The target is a GIY-YIG nuclease family protein from Cyanophyceae.

Target sequence: MDSPFLKRWKADVYRYQQRILTEQTVQQPSLLEDLTPDSMIDSGLVKSGLANKGWEAIADQISPFDLKLHNFFFFQWPADRHPDSACLYFVMDTTASLLLYVGETCRANQRWKGVHDCKQYVLNYQSLHFQHNIPTAINTGFWWDAPTENRPRQQLESLLIRKWRSPFNKENWQFWHTPFVQT

Starting minibinder sequence: GKEEKEKLEELFEFNFKALEEFYDENGDAEEIYILFVELIIEIAKYVKDPDFIEKLKEIKNKVEKAMEEKDAEEFIELFMQELEKLVEKYLS

Modelled complex:
């Protein structure tokens, strides 16, 4: 892949995700007054379409680019967190302000298996930037308020994948011509 | 610069040791090479010397070629030694 194609690909993803950021900022004040996330998690609201509206509101409150950043290298779990902590995680190129991948886990040691394809996609992405002398910074943000139950956590992950159209999630390959999926 | 060398020394000391431990524990060869190539790329972010960057690219190309040729496991230790010598020379 040549440098102009890489830059155009990044610009297209950036333009979409910046539009999402602008829309989220305008809506945020009115959403906070109506949220009851703890009662939605513990109640039957998860079973109905009302629960989806609750999780959509929670997804809209999550700002991946505002999360505390951790270096992506060696997929290091933050030292102050128990290996079995539930989270959503967000793999980003923070130099370009791109959200590349959304994942979930409740087991740090299982993350290596669940993120294996993402490791290769990130490596291919970084290798192209290195080849073309384009700066990158790959960091992971963690959101620790994720539900401990698998199904609600995976629902929230799916909402975020769809909202942000993160290009390394296979659900979004239809949007971006994902050039980093080959090994 | 002095600040760049201090950051490089910290990065290299921790991550190269982690790579060695993973190798010594008979970690998956493909994953070792992924981590090794990632370490090379990260080192390059803290270096402005074009000759050093070119030598890093040469090591990276050797690693990638060894992965393609399925000879990778025979050369992992040599590549690690080559990288270590290059970084230590730069920091000295």
């Amino acid at each position: 892949m040549d440098s102009p194609f890489l830059k155009r690909w990044k610009a297209d993803v950036y333009r979409y995700q910046q539009r999402i950021l602008t829309e989220q900022t305008v809506q945020q004040p009115s959403l906070l007054e109506d949220l009851t996330p703890d009662s939605m998690i513990d109640s039957g609201l998860v079973k109905s379409g009302l629960a989806n509206k609750g999780w959509e509101a929670i997804a809209d409150q999550i700002s991946p680019f505002d999360l505390k950043l951790h270096n992506f290298f060696f997929f290091q779990w933050p030292a102050d967190r128990h290996p079995d902590s539930a989270c959503l995680y967000f793999v980003m190129d923070t130099t370009a302000s791109l959200l590349l991948y959304v994942g979930e886990t409740c087991r740090a040691n299982q993350r290596w298996k669940g993120v294996h394809d993402c490791k290769q996609y990130v490596l291919n992405y970084q290798s192209l930037h290195f080849q073309h002398n384009i700066p990158t910074a790959i960091n992971t943000g963690f959101w620790w308020d994720a539900p401990t139950e698998n199904r609600p956590r995976q629902q929230l992950e799916s909402l975020l994948i769809r909202k942000w159209r993160s290009p390394f999630n296979k659900e979004n390959w239809q949007f971006w011509h994902t050039p980093f999926v080959q090994t | 610069g002095k600040e760049e060398k201090e950051k490089l020394e910290e990065l290299f000391e921790f991550n190269f040791k982690a790579l060695e431990e993973f190798y010594d524990e008979n970690g998956d060869a493909e994953e070792i090479y992924i981590l090794f190539v990632e370490l090379i790329i990260e080192i390059a972010k803290y270096v402005k010397d074009p000759d050093f960057i070119e030598k890093l690219k040469e090591i990276k190309n050797k690693v990638e070629k060894a992965m393609e040729e399925k000879d990778a496991e025979e050369f992992i230790e040599l590549f690690m030694q080559e990288l270590e010598k290059l970084v230590e020379k730069y920091l000295s």

All structures and outcomes described here are predictions from a structural model, plausible but untested by experiment.

## Variant 1

Glu30Gln/Leu35Glu/Leu39Ala alters helix 2 of the binder. Leu35 rests against target Phe74, while Glu30 and Leu39 only graze target Gln120 and Phe73, respectively.

Computed binding goes down sharply from the starting design, and the model cannot place the binder reliably. Putting a charge beside one aromatic ring and shortening the side chain beside the other probably spoils a hydrophobic contact.

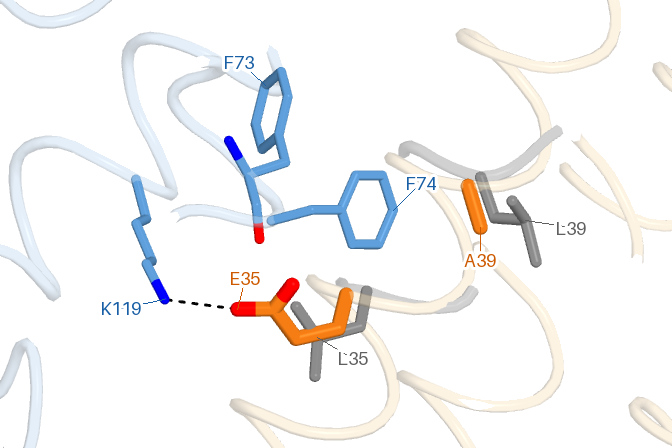
Leu35Glu and Leu39Ala near target Phe73, Phe74 and Lys119, with old side chains gray, new ones orange and target residues blue. Each close-up shows one of several predicted models, with close polar atoms joined by dashes; the description keeps to bonds found in a majority of the models.

## Variant 2

Glu38Asp/Leu39Glu/Glu42Asp changes three helix 2 residues around target Phe73. Both glutamates lie against the ring, and Leu39 brushes it.

The result is a large drop in computed binding, with no dependable bound arrangement. Aspartate has one methylene fewer than glutamate, so the ring likely meets more charge and less hydrocarbon, especially with Glu39 added.

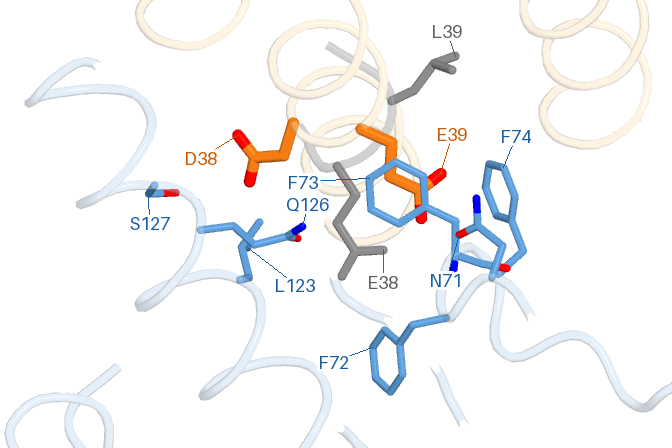
Glu38Asp and Leu39Glu, overlaid on the earlier pose, near target Phe73, Phe74 and Gln126.

## Variant 3

In Ile41Gln/Glu42Pro/Glu64Leu, the outgoing Ile41 contacts target Gln126 and Phe130, and Glu42 contacts target Phe73. Glu64, on helix 3, just reaches target Ser127.

Computed binding falls steeply, and the binder's position becomes uncertain. Proline lacks the backbone amide hydrogen that a helix uses and may distort helix 2, while glutamine makes a hydrophobic contact polar. Either could account for the loss.

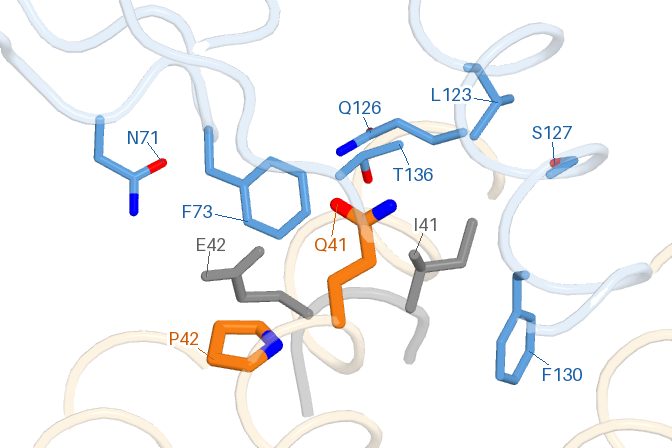
Ile41Gln and Glu42Pro, overlaid on the earlier pose, near target Phe73, Gln126 and Phe130.

## Variant 4

Glu31Gln/Glu42Pro/Lys60Arg spans helices 2 and 3. Glu31 lies against target Trp112 and forms a salt bridge with target Lys119. Glu42 meets target Phe73, and Lys60 meets target Ser127 and Phe130.

Again computed binding goes far down, leaving no trustworthy complex. The proline shared with variant 3 is a natural suspect, though neutralizing the salt bridge may also matter.

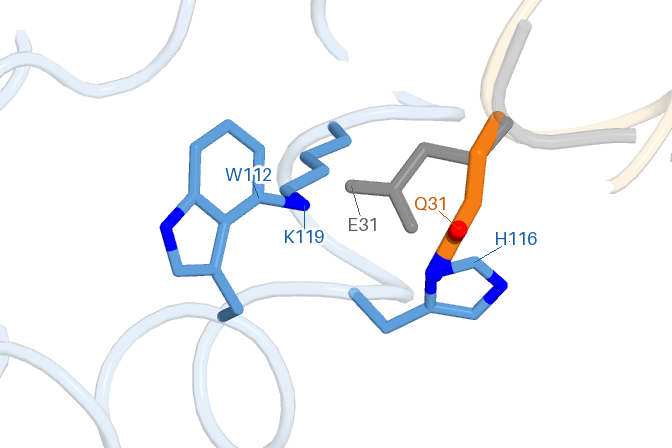
Glu31Gln, overlaid on the earlier pose, near target Trp112, His116 and Lys119.

## Variant 5

Leu35Ile/Leu39Val/Glu42Arg affects the part of helix 2 where Leu35 touches target Phe74, and Glu42 and, faintly, Leu39 touch target Phe73.

Computed binding drops heavily, and the model settles on no clear placement. Isoleucine and valine remain hydrophobic but branch next to the backbone, so they may fit the rings poorly. The charge reversal at position 42 is another possible cause.

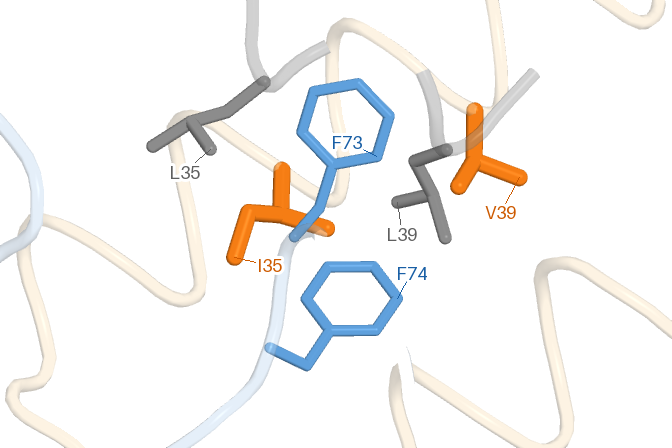
Leu35Ile and Leu39Val beside target Phe73 and Phe74.

## Variant 6

Asn15Gly/Asp24Ala/Glu31Asp involves helix 1, where Asn15 sits against target Phe74 and Asp24 has no lasting target contact. On helix 2, Glu31 engages target Trp112 and Lys119.

Computed binding goes up, making this the best design so far. Gly15 hardly reaches Phe74, and Asp31 hydrogen-bonds to target His116. Binder Leu11 and Phe14 gain contacts with target Phe73 and Gln76, respectively. Removing the side chain at position 15 may let helix 1 settle closer, although the three effects cannot be separated.

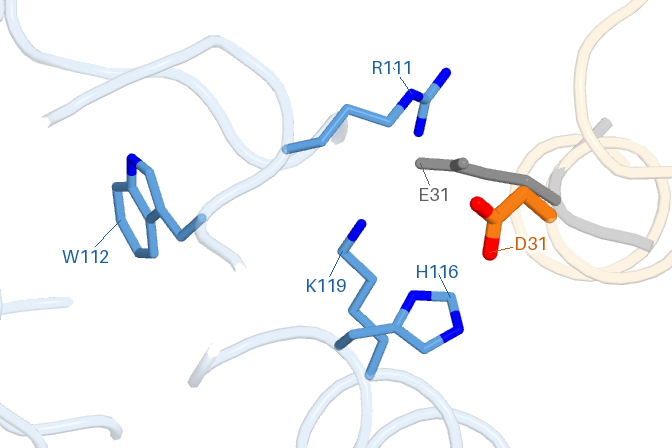
Glu31Asp among target Trp112, His116 and Lys119.

## Variant 7

Gly15Asn/Phe22Gln/Leu39Phe is made on variant 6. There Gly15 skims target Phe74, Phe22 on helix 1 makes no stable target contact, and Leu39 leans on target Phe73.

This combination sends computed binding down. Asn15 and Phe39 both contact Phe73, but binder Leu11 and Glu42 lose it. The larger side chains may displace their neighbors from the ring.

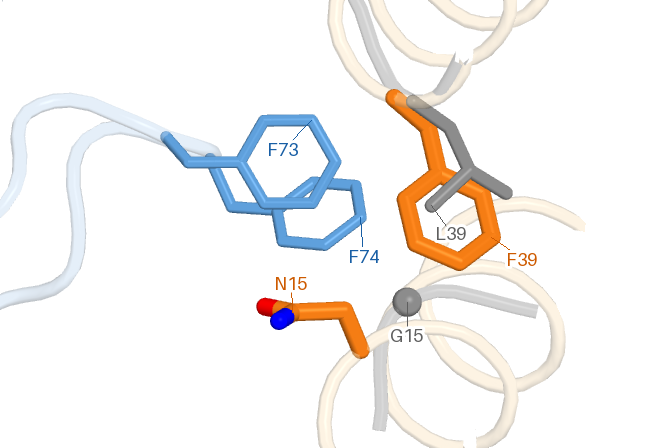
Leu39Phe and Gly15Asn beside target Phe73 and Phe74.

## Variant 8

Phe22Ile/Glu38Gln also starts from variant 6. Phe22 has no regular partner on the target, whereas Glu38 lies against target Phe73.

Computed binding rises, and both replacements are carried forward. Gln38 keeps the ring contact and adds a hydrogen bond to target Gln126, while binder Ile34 gains target Lys119. A neutral amide is probably easier to bury here than a carboxylate, though Ile22 could contribute indirectly.

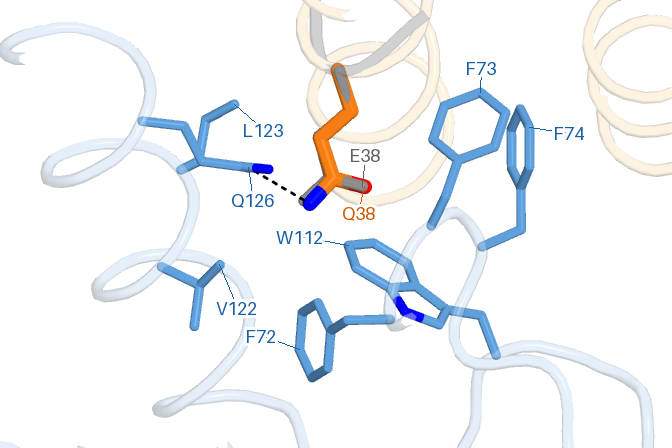
Glu38Gln among target Phe73, Leu123 and Gln126.

## Variant 9

Leu11Val/Gly15Ala/Glu30Val replaces Leu11, which rests on target Phe73, and two residues with marginal contacts: Gly15 near target Phe73 and Phe74, and Glu30 near target Gln120.

Relative to variant 8, computed binding goes down. Ala15 meets Phe74 and new contacts appear elsewhere, but Val11 and Leu39 no longer pack against Phe73, and binder Lys45 loses its hydrogen bond to the backbone of target Thr136. The added methyl at position 15 may shift how the binder sits.

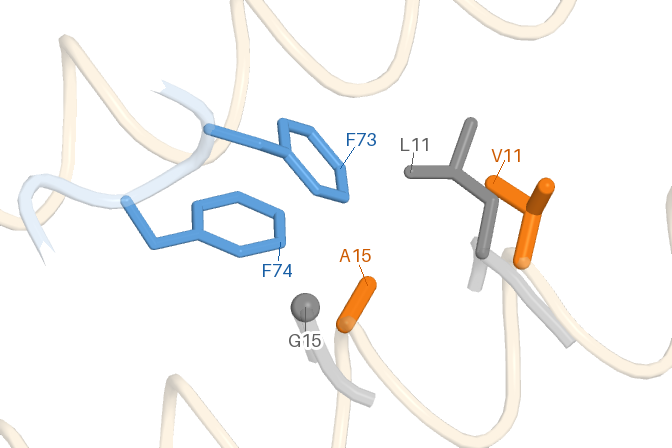
Leu11Val and Gly15Ala beside target Phe73 and Phe74.

## Variant 10

Glu21Trp/Ile34Phe/Gln38Ile changes Ile34, which contacts target Lys119 and Leu123, and Gln38, which engages target Phe73 and Gln126. Glu21, on helix 1, has no consistent target contact.

Computed binding goes down by a wide margin. Trp21 stays unengaged, and Phe34 and Ile38 keep the same packing partners, but the Gln126 hydrogen bond disappears. Binder Phe14 takes over from Leu11 at Phe73. These changes hardly explain so large a loss; bulk at 34 or branching at 38 may fit poorly.

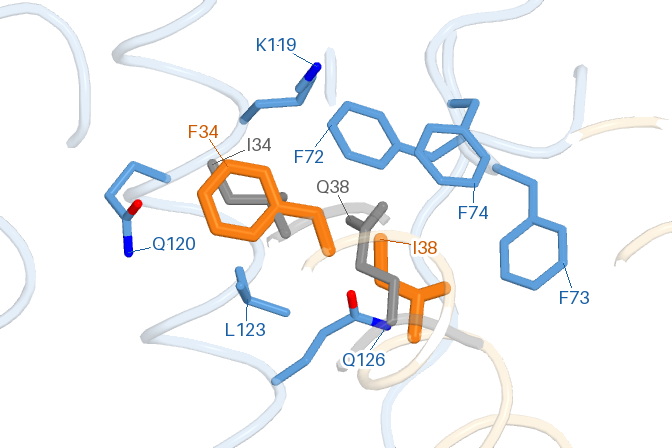
Ile34Phe and Gln38Ile near target Phe73, Lys119, Leu123 and Gln126.

## Variant 11

Asp31Tyr/Ile41Lys/Lys45Arg runs along helix 2. In the best design so far, Asp31 touches target Trp112 and pairs with target Lys119, Ile41 lies against target Gln126 and Phe130, and Lys45 bonds to the backbone of target Thr136.

A steep fall in computed binding follows, with no reliable docking. Lys41 likely brings charge into a hydrophobic contact, and Tyr31 cannot keep the salt bridge.

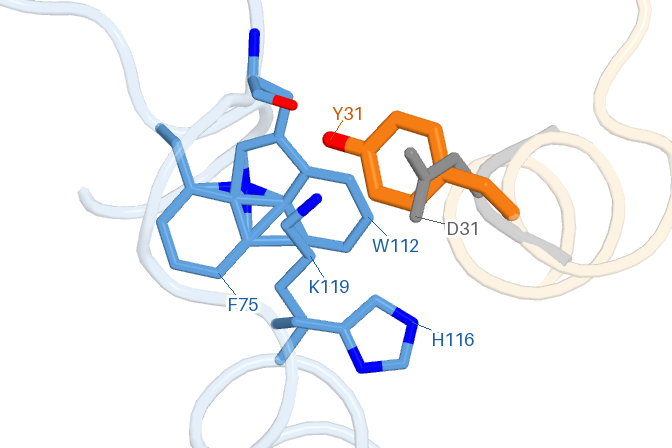
Asp31Tyr, overlaid on the earlier pose, near target Trp112, His116 and Lys119.

## Variant 12

Gln38Leu/Leu39Thr/Lys70Ala removes Gln38 from target Phe73 and Gln126, and Leu39 from target Phe73 and Phe74. Lys70, in a binder loop, makes no lasting target contact.

Computed binding is about unchanged, so variant 8 remains the best design so far. Leu38 packs against target Phe73, Leu123 and Gln126, while Thr39 keeps only Phe73 and binder Ala18 loses Phe74. The hydrogen bond at 38 thus seems dispensable, and wider packing there may offset losses nearby.

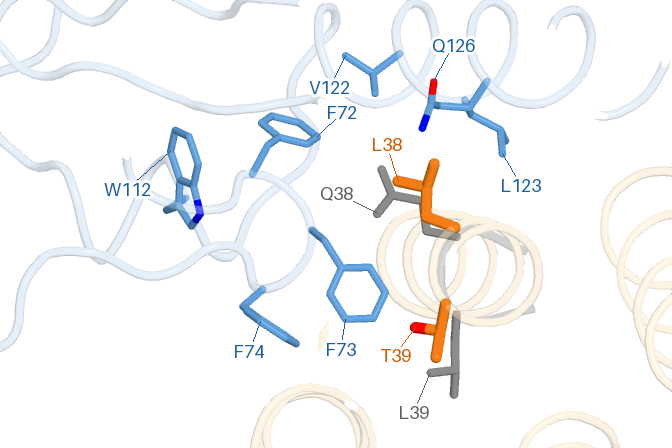
Gln38Leu and Leu39Thr near target Phe73, Phe74, Leu123 and Gln126.

## Variant 13

Glu25Asp/Glu42Trp pairs a helix 1 position lacking any steady partner on the target with Glu42, which flanks target Phe73.

Here computed binding declines. Trp42 still contacts Phe73, but binder Leu11 no longer does. The bulky indole may disturb packing around the ring.

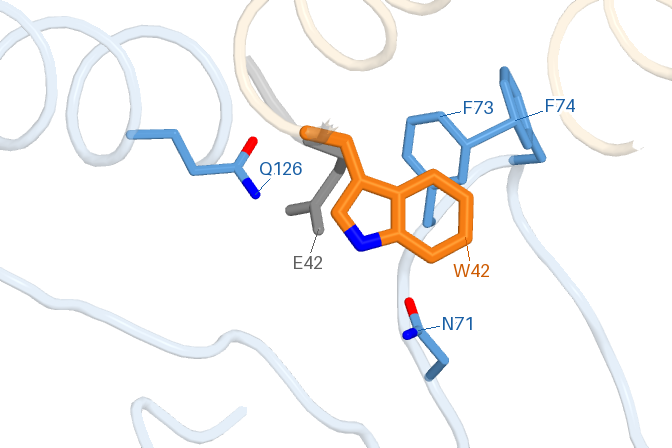
Glu42Trp near target Asn71, Phe73 and Phe74.

## Variant 14

Leu11Ile/Val37Gln changes two hydrophobic contacts, Leu11 with target Phe73 and, on helix 2, Val37 with target Leu123.

Computed binding goes up, and this becomes the best design so far. Ile11 lets go of Phe73, suggesting that this contact is not essential and does not alone explain earlier losses. Gln37 stays against Leu123. Binder Ile40 gains target Phe130 and Lys60 hydrogen-bonds to target Ser127, while Ile34 loses target Lys119. A small shift toward Phe130 may underlie the gain.

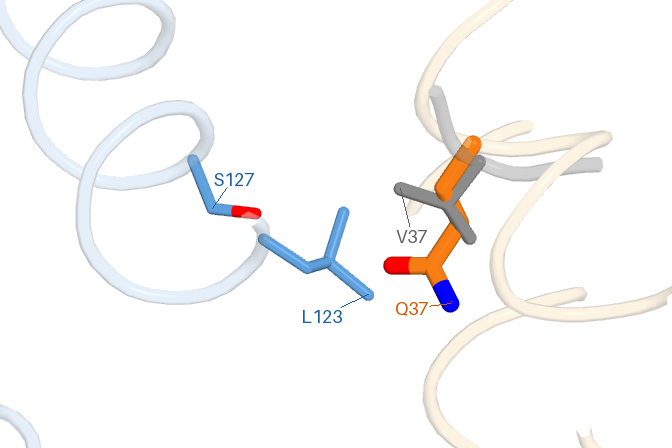
Val37Gln beside target Leu123 and Ser127.

## Variant 15

Gln38Glu/Glu42Phe is made on variant 14, where Gln38 contacts target Phe73 and bonds to target Gln126, and Glu42 has no persistent target contact.

The pair lowers computed binding. Phe42 reaches target Asn71 and Phe73, while Glu38 keeps the ring but loses the hydrogen bond. This mirrors variant 8 and supports the inference that position 38 is better uncharged.

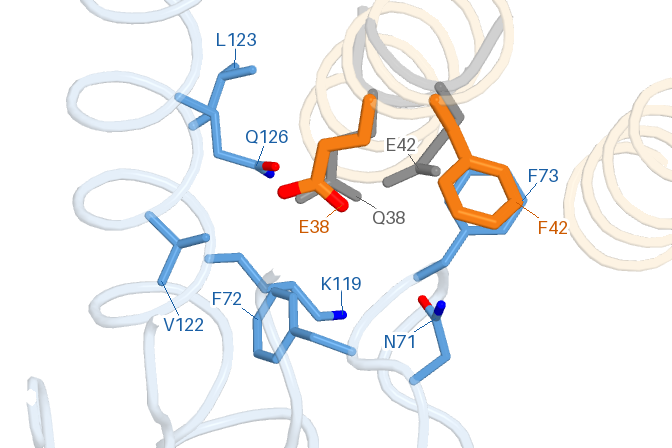
Gln38Glu and Glu42Phe near target Asn71, Phe73 and Gln126.

## Variant 16

In Gly15Trp/Glu30Tyr/Ile41Glu, the outgoing Gly15 lightly touches target Phe73 and Phe74, and Glu30 grazes target His116 and Gln120. Ile41 sits against target Gln126 and Phe130.

Computed binding plunges, and no credible complex emerges. Tryptophan probably lacks room at position 15, and glutamate is a poor partner for Phe130. As in variants 3 and 11, a polar residue at 41 accompanies a large loss.

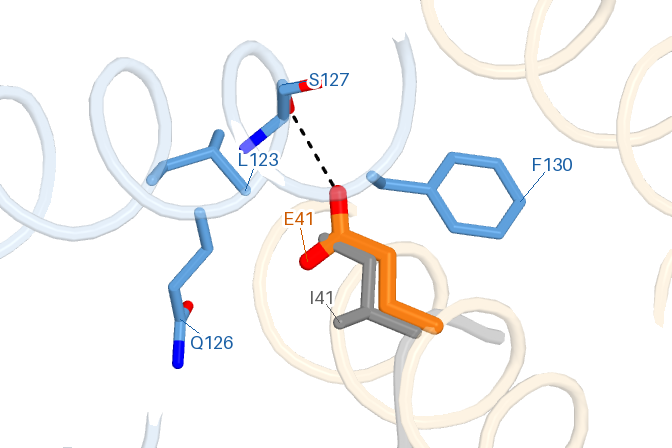
Ile41Glu near target Gln126, Ser127 and Phe130.

## Variant 17

Glu30Arg/Gln38Met/Glu73Lys replaces Glu30, at the fringe of target His116 and Gln120, and Gln38, the partner of target Phe73 and Gln126. The binder's Glu73, on helix 4, has no stable target contact.

Computed binding goes up from variant 14, and all three replacements are kept. Arg30 hydrogen-bonds to Gln120, while Lys73 stays unengaged. Met38 gives up the Gln126 hydrogen bond and nestles among target Phe72, Phe73, Val122 and Leu123. Its flexible, unbranched chain likely suits this hydrophobic pocket, though Arg30 may share the credit.

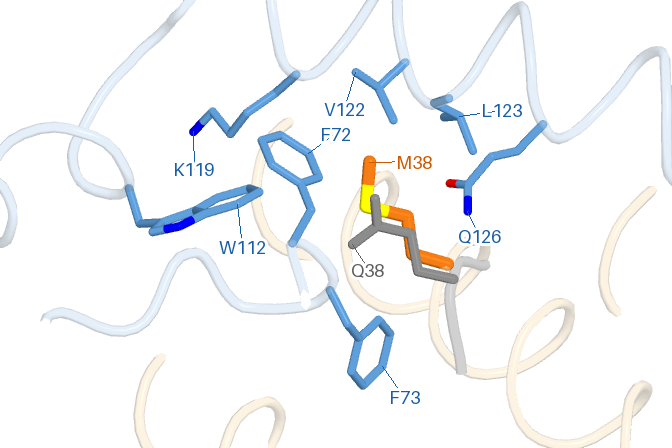
Gln38Met among target Phe72, Phe73, Val122 and Leu123.

## The resulting design

Variant 17 is the best overall, with computed binding far above the start. It carries Leu11Ile/Asn15Gly/Phe22Ile/Asp24Ala/Glu30Arg/Glu31Asp/Val37Gln/Glu38Met/Glu73Lys, and its interface is predicted with confidence.

Final sequence: GKEEKEKLEEIFEFGFKALEEIYAENGDARDIYILFQMLIIEIAKYVKDPDFIEKLKEIKNKVEKAMEEKDAKEFIELFMQELEKLVEKYLS

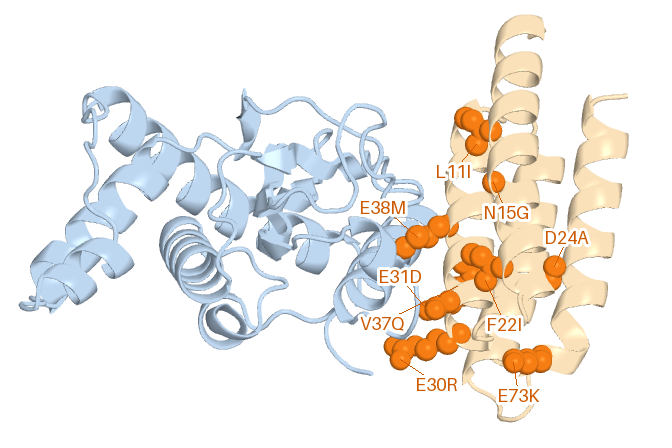
The final complex, with the target pale blue, the binder pale orange and side chains that differ from the start as orange spheres.

## What the target wants

The predictions favor an unbroken helix 2 that lays hydrophobic side chains across target Phe73, Phe74, Leu123 and Phe130. Binder Leu35 and Leu39 cover the paired rings, Ile34 and Gln37 meet Leu123, and Ile40, Ile41 and Ala44 gather at Phe130. Position 38 does best uncharged, with methionine in the leading design.

Polar contacts border this core: binder Arg30 with target Gln120, Asp31 with target Lys119, Lys45 with the backbone of target Thr136, and Lys60 with target Ser127. Binder Phe14 and Ala18 add packing at Phe74, with glycine favored at 15, and binder Lys57 and Lys60 do so at Phe130.

Because replacements always come in groups, the cautions are inferences. The predictions disfavor proline or large aromatics at 42, polar residues at 41, acids at 35, 38 or 39, and added bulk at 15 or 34.